The starting design is a 66-residue helical minibinder that rests its first and third helices, and the loop just before the third, against an RcpC/CpaB domain-containing Flp pilus assembly protein from unclassified Elusimicrobiota. All structures and binding effects described here are computed predictions, not measurements.

Target sequence: MKTIAIAVLLAAAPAAAGEQKEAVSQEAPAKAPAGLVKGYRGTTIPVAGHQLLFLKKGDRVDVLVTFDAKMVDKDKKERKEKITASILQNVVVINVSKPAKLDEPGVVELLLNPNEAQYAALSTSQGIVSITVRAPGDTELHPMEMASFRKLIK

Starting design: DEEKEKFFDKMVPVVDQYLSQFGVNLTPEKKREIREELRKLFEKNGGLPSPDFAEDVKRFVKELLS

Predicted starting complex, target first:
Amino acid sequence: MKTIAIAVLLAAAPAAAGEQKEAVSQEAPAKAPAGLVKGYRGTTIPVAGHQLLFLKKGDRVDVLVTFDAKMVDKDKKERKEKITASILQNVVVINVSKPAKLDEPGVVELLLNPNEAQYAALSTSQGIVSITVRAPGDTELHPMEMASFRKLIK
Amino acid sequence: DEEKEKFFDKMVPVVDQYLSQFGVNLTPEKKREIREELRKLFEKNGGLPSPDFAEDVKRFVKELLS
Repeated sequence: MKTIAIAVLLAAAPAAAGEQKEAVSQEAPAKAPAGLVKGYRGTTIPVAGHQLLFLKKGDRVDVLVTFDAKMVDKDKKERKEKITASILQNVVVINVSKPAKLDEPGVVELLLNPNEAQYAALSTSQGIVSITVRAPGDTELHPMEMASFRKLIK
Repeated sequence: DEEKEKFFDKMVPVVDQYLSQFGVNLTPEKKREIREELRKLFEKNGGLPSPDFAEDVKRFVKELLS
């Protein structure tokens, strides 16, 4: 009596019960920490069409968001202030969808990890997203700062 | 008009940034010349920021690099 029971294991659910190679995948994830599997996202964001004029696949960009913030000064008076924040630095462009007219929005697709994708999605809902293209070889990361018109005119 | 001028205000920095990647730094006079050329290309293309206008702008800017 050969080990037909073992051979039956190999044939037990080849394609019909789903993929047996999927079962191997399932075993691997159960043992591996989540950090071993890099999750990259092709995340699309709308940007002004003129910003895409020279942009191409493989470029590195920084992503900014500009939004209205309600500020209360010591006089207890509310005022609106436009704030621009750098939310992503040195991210890769994997696709560009240019609009028919440069005064219309286009779409850029960025290669982001899950946390970066969350920031991009939140920023799109909170304000106007823009990009700045990095010079080739510029990989410097800067502290993320917020700018306001008041700080600019000091 | 005023809306057209705001569009050129947005376009000149895009050209400037692109040229800076190749080591070209524009003087204020050169920026004014580029703005006037953008206006000419815009009018040539029927006053629309169309794909034909975009191609003319790219061609013009690449000639500045040669």

Much of the interface gathers around two hydrophobic target residues. The target's Leu102 is surrounded by the binder's Phe7, Met11, Pro49, Phe53 and Ala54, and the target's Phe54 by the binder's Val14, Tyr18, Lys58 and Val61. Nearby, the binder's Lys10 and Val14 lie against target His50, and its Val57 and Lys58 against target Leu53. Hydrogen bonds join the backbones of binder Pro49 and target Leu102, and link binder Gln17 to the backbone of target Val133. Every swap below is made in the binder, and each mutant is built on and compared with the best design so far.

The first mutant, S50N, comes out ahead in the prediction. Position 50 lies in the loop before helix 3, where serine and asparagine alike only graze the target's Ala100, so the contacts do not explain the gain. Asparagine often sits well at the start of a helix and may help the binder hold its local shape. Asn50 is carried forward.

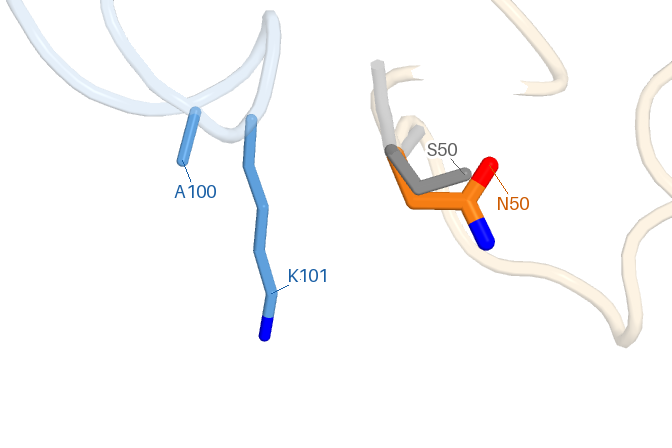
S50N beside target Ala100 and Lys101, with the old side chain in gray, the new one in orange and the target's residues in blue. Dashes in these pictures mark polar contacts in a single prediction; the discussion ignores those that don't recur across predictions.

With Y18M and P49R together, predicted binding is far weaker. The mutant has no reliable placement on the target, so only the old contacts can guide us. Tyr18 in helix 1 lies against target Phe54, while the loop residue Pro49 touches target Leu102 and Asp103 and makes the backbone hydrogen bond. Proline's rigid ring may hold that backbone in position, but the loss of the aromatic ring at 18 could matter too.

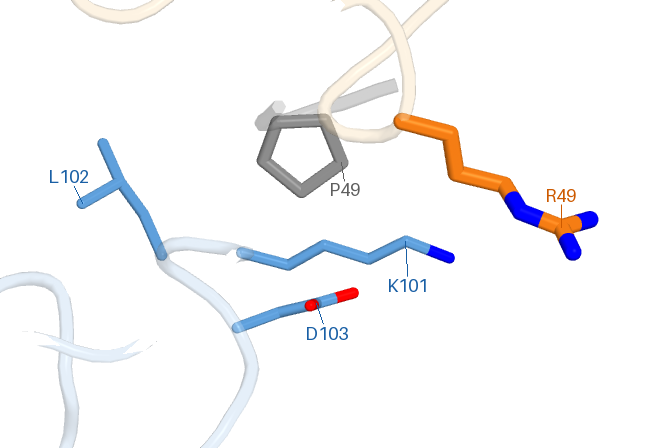
P49R, overlaid on the earlier design's pose, with target Lys101, Leu102 and Asp103.

The pair K10M and Q17A is predicted to be highly damaging. Both sit in helix 1, where Lys10 leans on target His50, and Gln17 touches target Thr132 while hydrogen bonding to the Val133 backbone. Methionine removes a charge, and alanine has no side-chain group that can make a hydrogen bond. No dependable complex emerges, and either loss could be responsible.

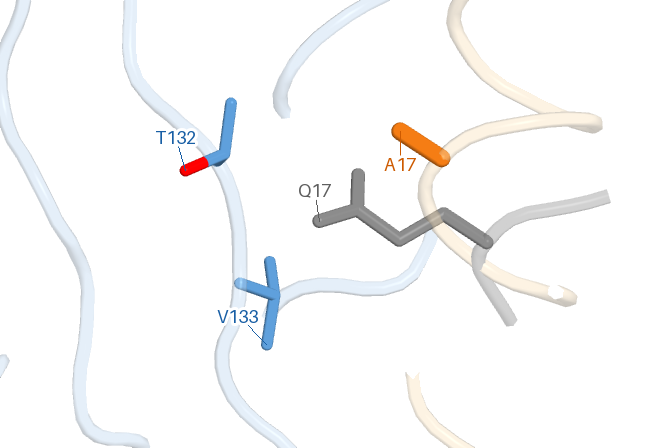
Q17A with target Thr132 and Val133.

Combining K10H with A54F puts the mutant far behind in the prediction, with its binding mode uncertain. Histidine replaces the long, flexible lysine beside target His50. In helix 3, a large ring replaces the methyl group with which Ala54 meets target Leu102. Crowding there is a reasonable suspicion, since an interface alanine often marks a tight space, but the two swaps are not separated.

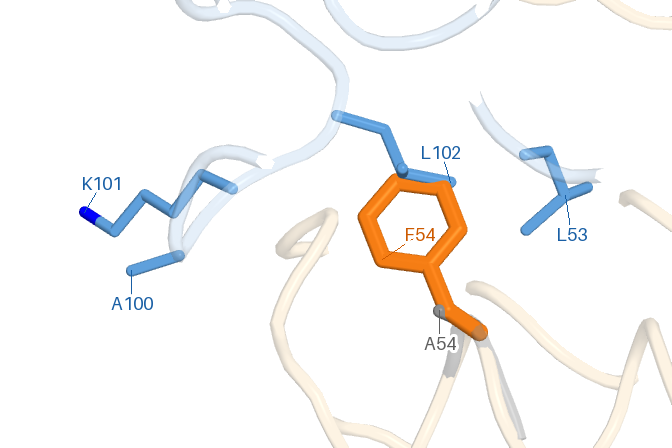
A54F, superimposed on the earlier design's pose, among target Leu53, Ala100, Lys101 and Leu102.

Predicted affinity decreases sharply with F7R and Q17L, and the binder finds no convincing position. Phe7 in helix 1 covers target Leu102 and Asp103, so arginine brings a charge next to a hydrophobic side chain. Leucine at 17 makes the opposite trade, offering hydrocarbon where an amide bonds to the backbone of target Val133. Each is a plausible mismatch.

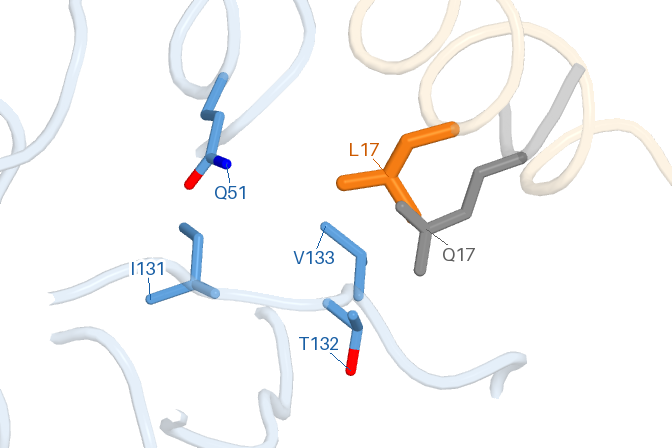
Q17L, placed on the earlier design's pose, near target Gln51, Ile131, Thr132 and Val133.

The single swap V61Q is predicted to destabilize the complex greatly. Val61 in helix 3 presses a compact, nonpolar side chain against the ring of target Phe54. Glutamine is longer, and its amide is costly to bury without a hydrogen-bond partner. The mutant's own contacts cannot be trusted, but the result suggests that this spot favors a hydrophobic residue.

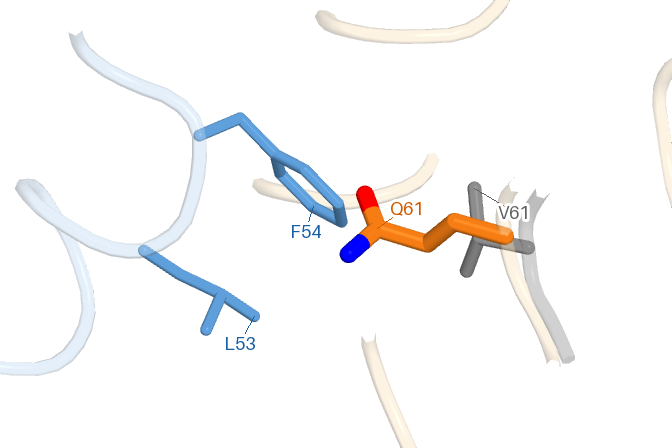
V61Q, overlaid on the earlier design's pose, with target Leu53 and Phe54.

For M11F, predicted binding is much weaker, and no well-defined complex results. In the best design so far, Met11 reaches from helix 1 to both His50 and Leu102 of the target. Phenylalanine is also hydrophobic, so the likely problem is shape: methionine can bend to fit between neighbors, whereas a flat, rigid ring cannot.

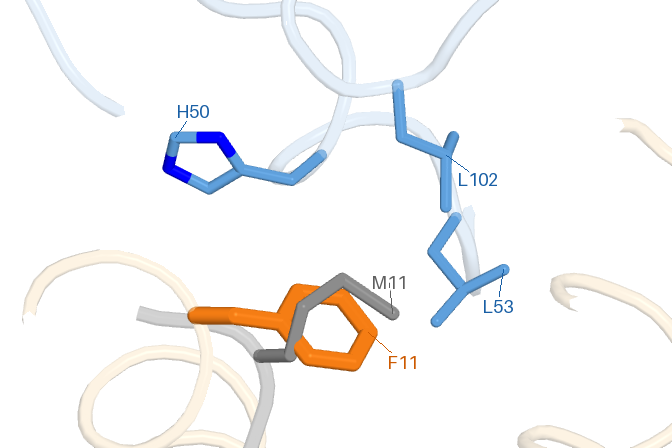
M11F among target His50, Leu53 and Leu102.

The mutant carrying F7M and P49V comes out far behind in the prediction. Both original residues rest on target Leu102 and Asp103, and although both replacements are nonpolar, the binder can no longer be placed with confidence. Hydrophobicity alone seems insufficient here. The broad face of Phe7, the backbone restraint of Pro49, or both may be needed.

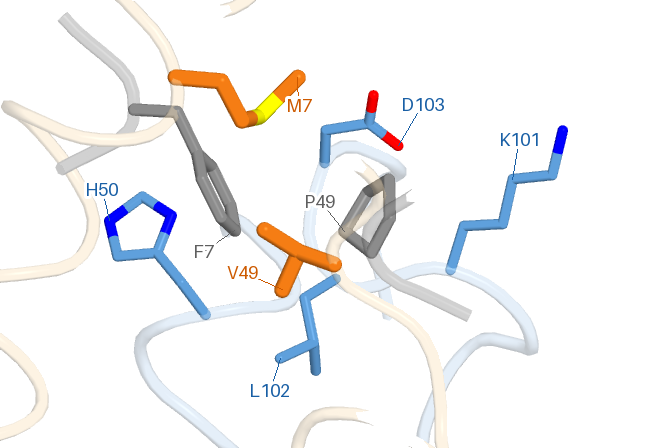
P49V and F7M, superimposed on the earlier design's pose, with target His50, Lys101, Leu102 and Asp103.

Together, V14L and A54V bring a large decrease in predicted affinity. Val14 in helix 1 fits against target His50 and Phe54, and Ala54 against target Leu102. Each swap adds bulk where the surfaces already meet, which could push them apart, though the modelled complex is too uncertain to show it.

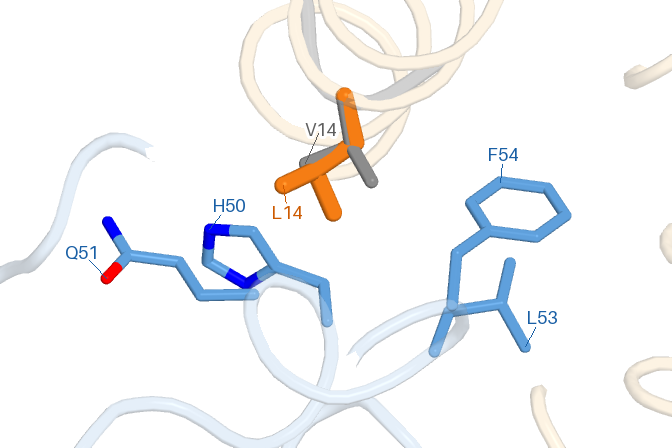
V14L, placed on the earlier design's pose, beside target His50, Gln51, Leu53 and Phe54.

Q17S with V61M is predicted to be severely damaging and leaves the binder's position unresolved. Serine may be too short to reach the backbone of target Val133, and methionine too long for valine's place against target Phe54. Both replacements for Val61 are longer and lack its branching near the backbone, so shape could matter as well as polarity. Gln17 has changed only alongside other residues, so its share is unknown. The best design so far still carries S50N alone.

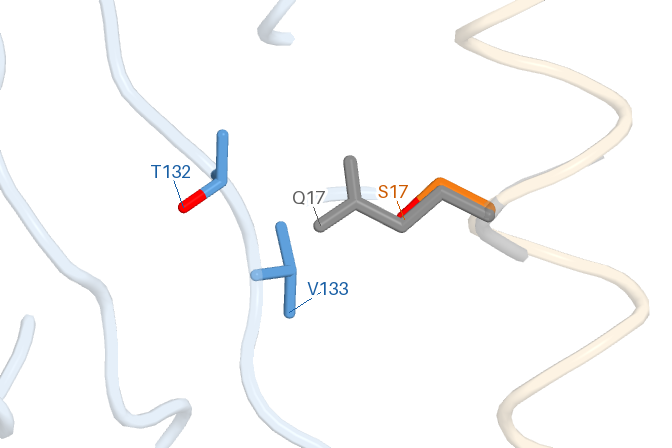
Q17S, overlaid on the earlier design's pose, with target Thr132 and Val133.

With Y18H and P51Q, predicted binding is stronger. His18 keeps tyrosine's contact with target Phe54, so a smaller aromatic ring appears to serve. At the start of helix 3, Pro51 simply rests on target Ala100, whereas Gln51 forms a backbone-to-backbone hydrogen bond with it. Proline lacks a backbone NH, and replacing it supplies a donor. That may outweigh the loss of packing between binder Pro49 and target Leu102, although neither swap can be credited alone. Both are carried forward.

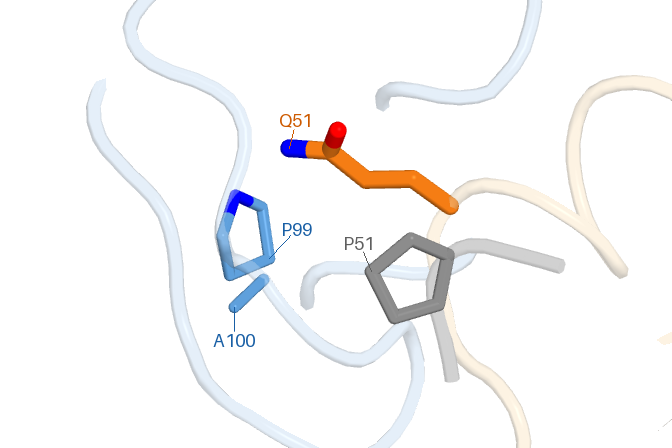
P51Q beside target Pro99 and Ala100.

L48E is predicted to be tolerated, with binding about unchanged. In the binder's loop, Leu48 hardly reaches target Lys101, while Glu48 forms a salt bridge with it. The binder's Gln51 also gains a hydrogen bond to the backbone of target Pro99. Charged groups give up favorable contact with water when they pair, which may be why the new contacts bring no clear gain. This mutant is not kept.

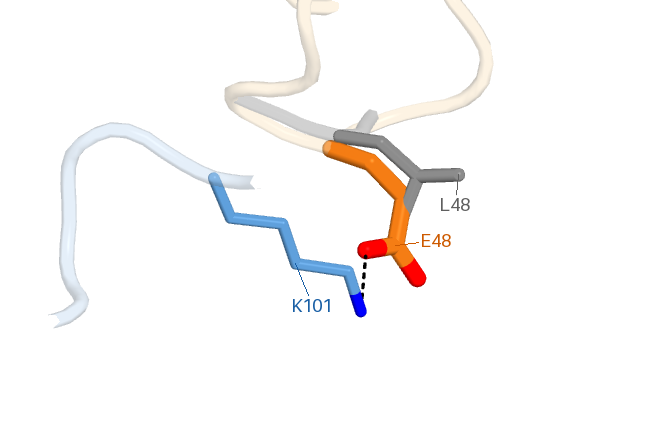
L48E with target Lys101.

When Q21N accompanies L48E, predicted affinity increases. The salt bridge to target Lys101 and the bond to target Pro99 appear again. In helix 1, Asn21 retains the hydrogen bond that Gln21 makes to the backbone of target Val133 and also touches Ala135. The binder's Phe22 now meets target Pro136, while its Val57 loses contact with target Leu53. Since L48E alone changes little, the comparison points to Q21N, at least with Glu48 present. The shorter amide may let this part of the helix settle closer. Both swaps join the best design so far.

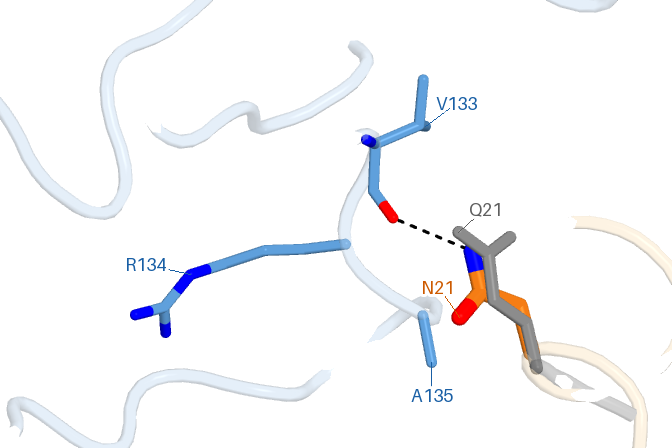
Q21N alongside target Val133, Arg134 and Ala135.

On its own, F7R is predicted to destabilize the complex. Arg7 forms a salt bridge with target Asp103 but gives up the packing of Phe7 against Leu102 and Asp103. Here the swap is isolated, and it suggests that covering this patch is worth more than adding a charge pair. Phe7 stays.

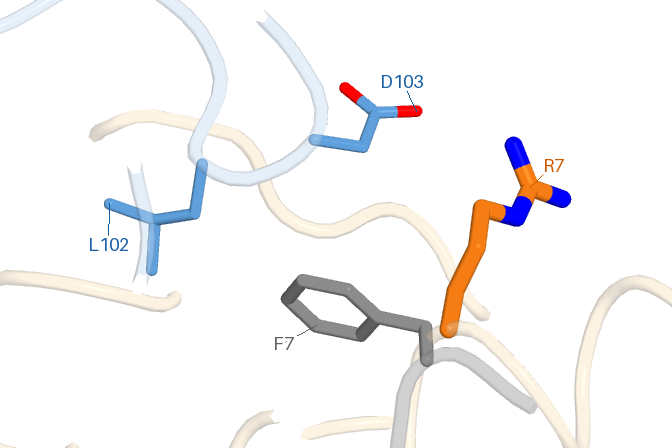
F7R with target Leu102 and Asp103.

The mutant with F22M and N50M falls behind in the prediction. Met22 still touches target Pro136, and Met50 lies against target Lys101, which Asn50 only brushes. However, the salt bridge from binder Glu48 to that lysine disappears, as do the contacts of binder Phe53 with target Leu102 and binder Lys58 with target Phe54. A local gain seems to be outweighed by losses across the interface, and neither swap is kept.

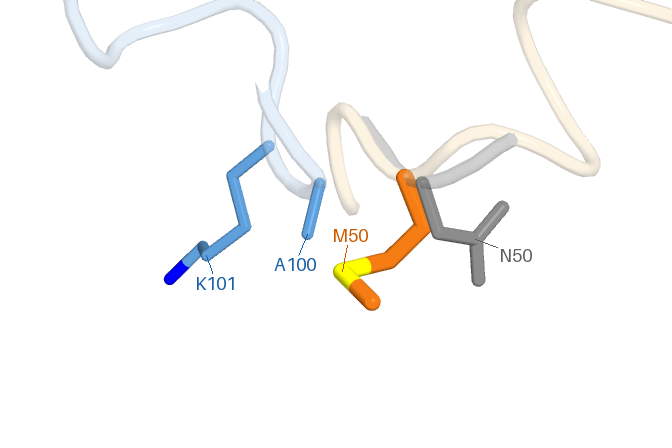
N50M beside target Ala100 and Lys101.

P13F with N50T leaves predicted affinity about the same. Position 13 in helix 1 makes no lasting contact with the target as either residue, and Thr50, like asparagine, only skims target Ala100 and Lys101. The binder's Gln51 regains a backbone hydrogen bond with target Ala100, without evident benefit. The best design so far is unchanged.

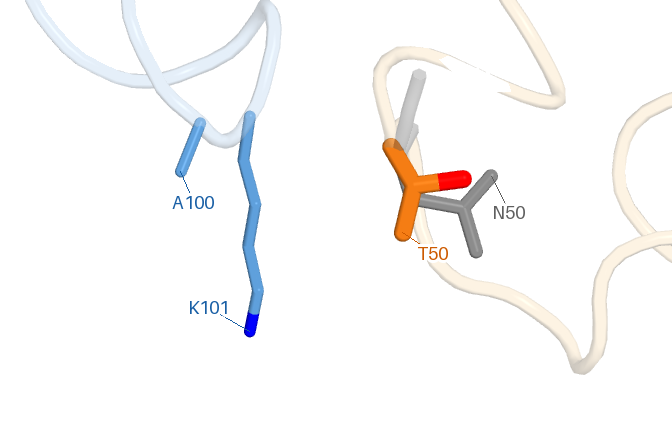
N50T near target Ala100 and Lys101.

The best design overall carries Y18H, Q21N, L48E, S50N and P51Q. Its predicted binding is far stronger than that of the starting design, and its interface is modelled with confidence.

Final design: DEEKEKFFDKMVPVVDQHLSNFGVNLTPEKKREIREELRKLFEKNGGEPNQDFAEDVKRFVKELLS

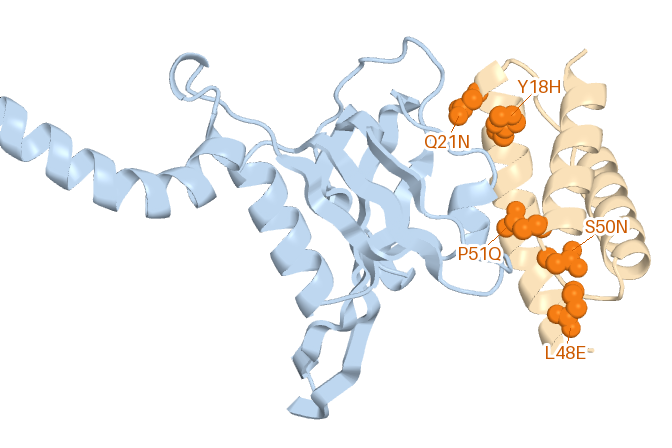
The whole final complex, with the target in pale blue, the binder in pale orange and the side chains that differ from the start as orange spheres.

The predictions favor a binder that fits closely around the target's Leu102 and Phe54. Around Leu102, that means an aromatic Phe7, a flexible Met11, a small Ala54 and the ring of Phe53, with Pro49 supplying a backbone hydrogen bond. Around target Phe54, it means compact valines at binder positions 14, 15 and 61, a ring such as histidine at 18, and the long chain of Lys58, while binder Lys10 covers target His50 nearby. Single swaps support the choices at 7, 11 and 61, and the others rest on paired swaps or contacts alone.

At the edges, the predictions favor polar residues that meet the target's backbone, with binder Asn21 reaching Val133 and binder Gln51 reaching Pro99. A small polar residue such as asparagine suits position 50, and glutamate at 48 is accepted opposite target Lys101, though it adds little by itself. They argue against extra bulk where the fit is already close, against polar groups in the hydrophobic contacts at 7 and 61, and against trading the packing on target Leu102 for a salt bridge.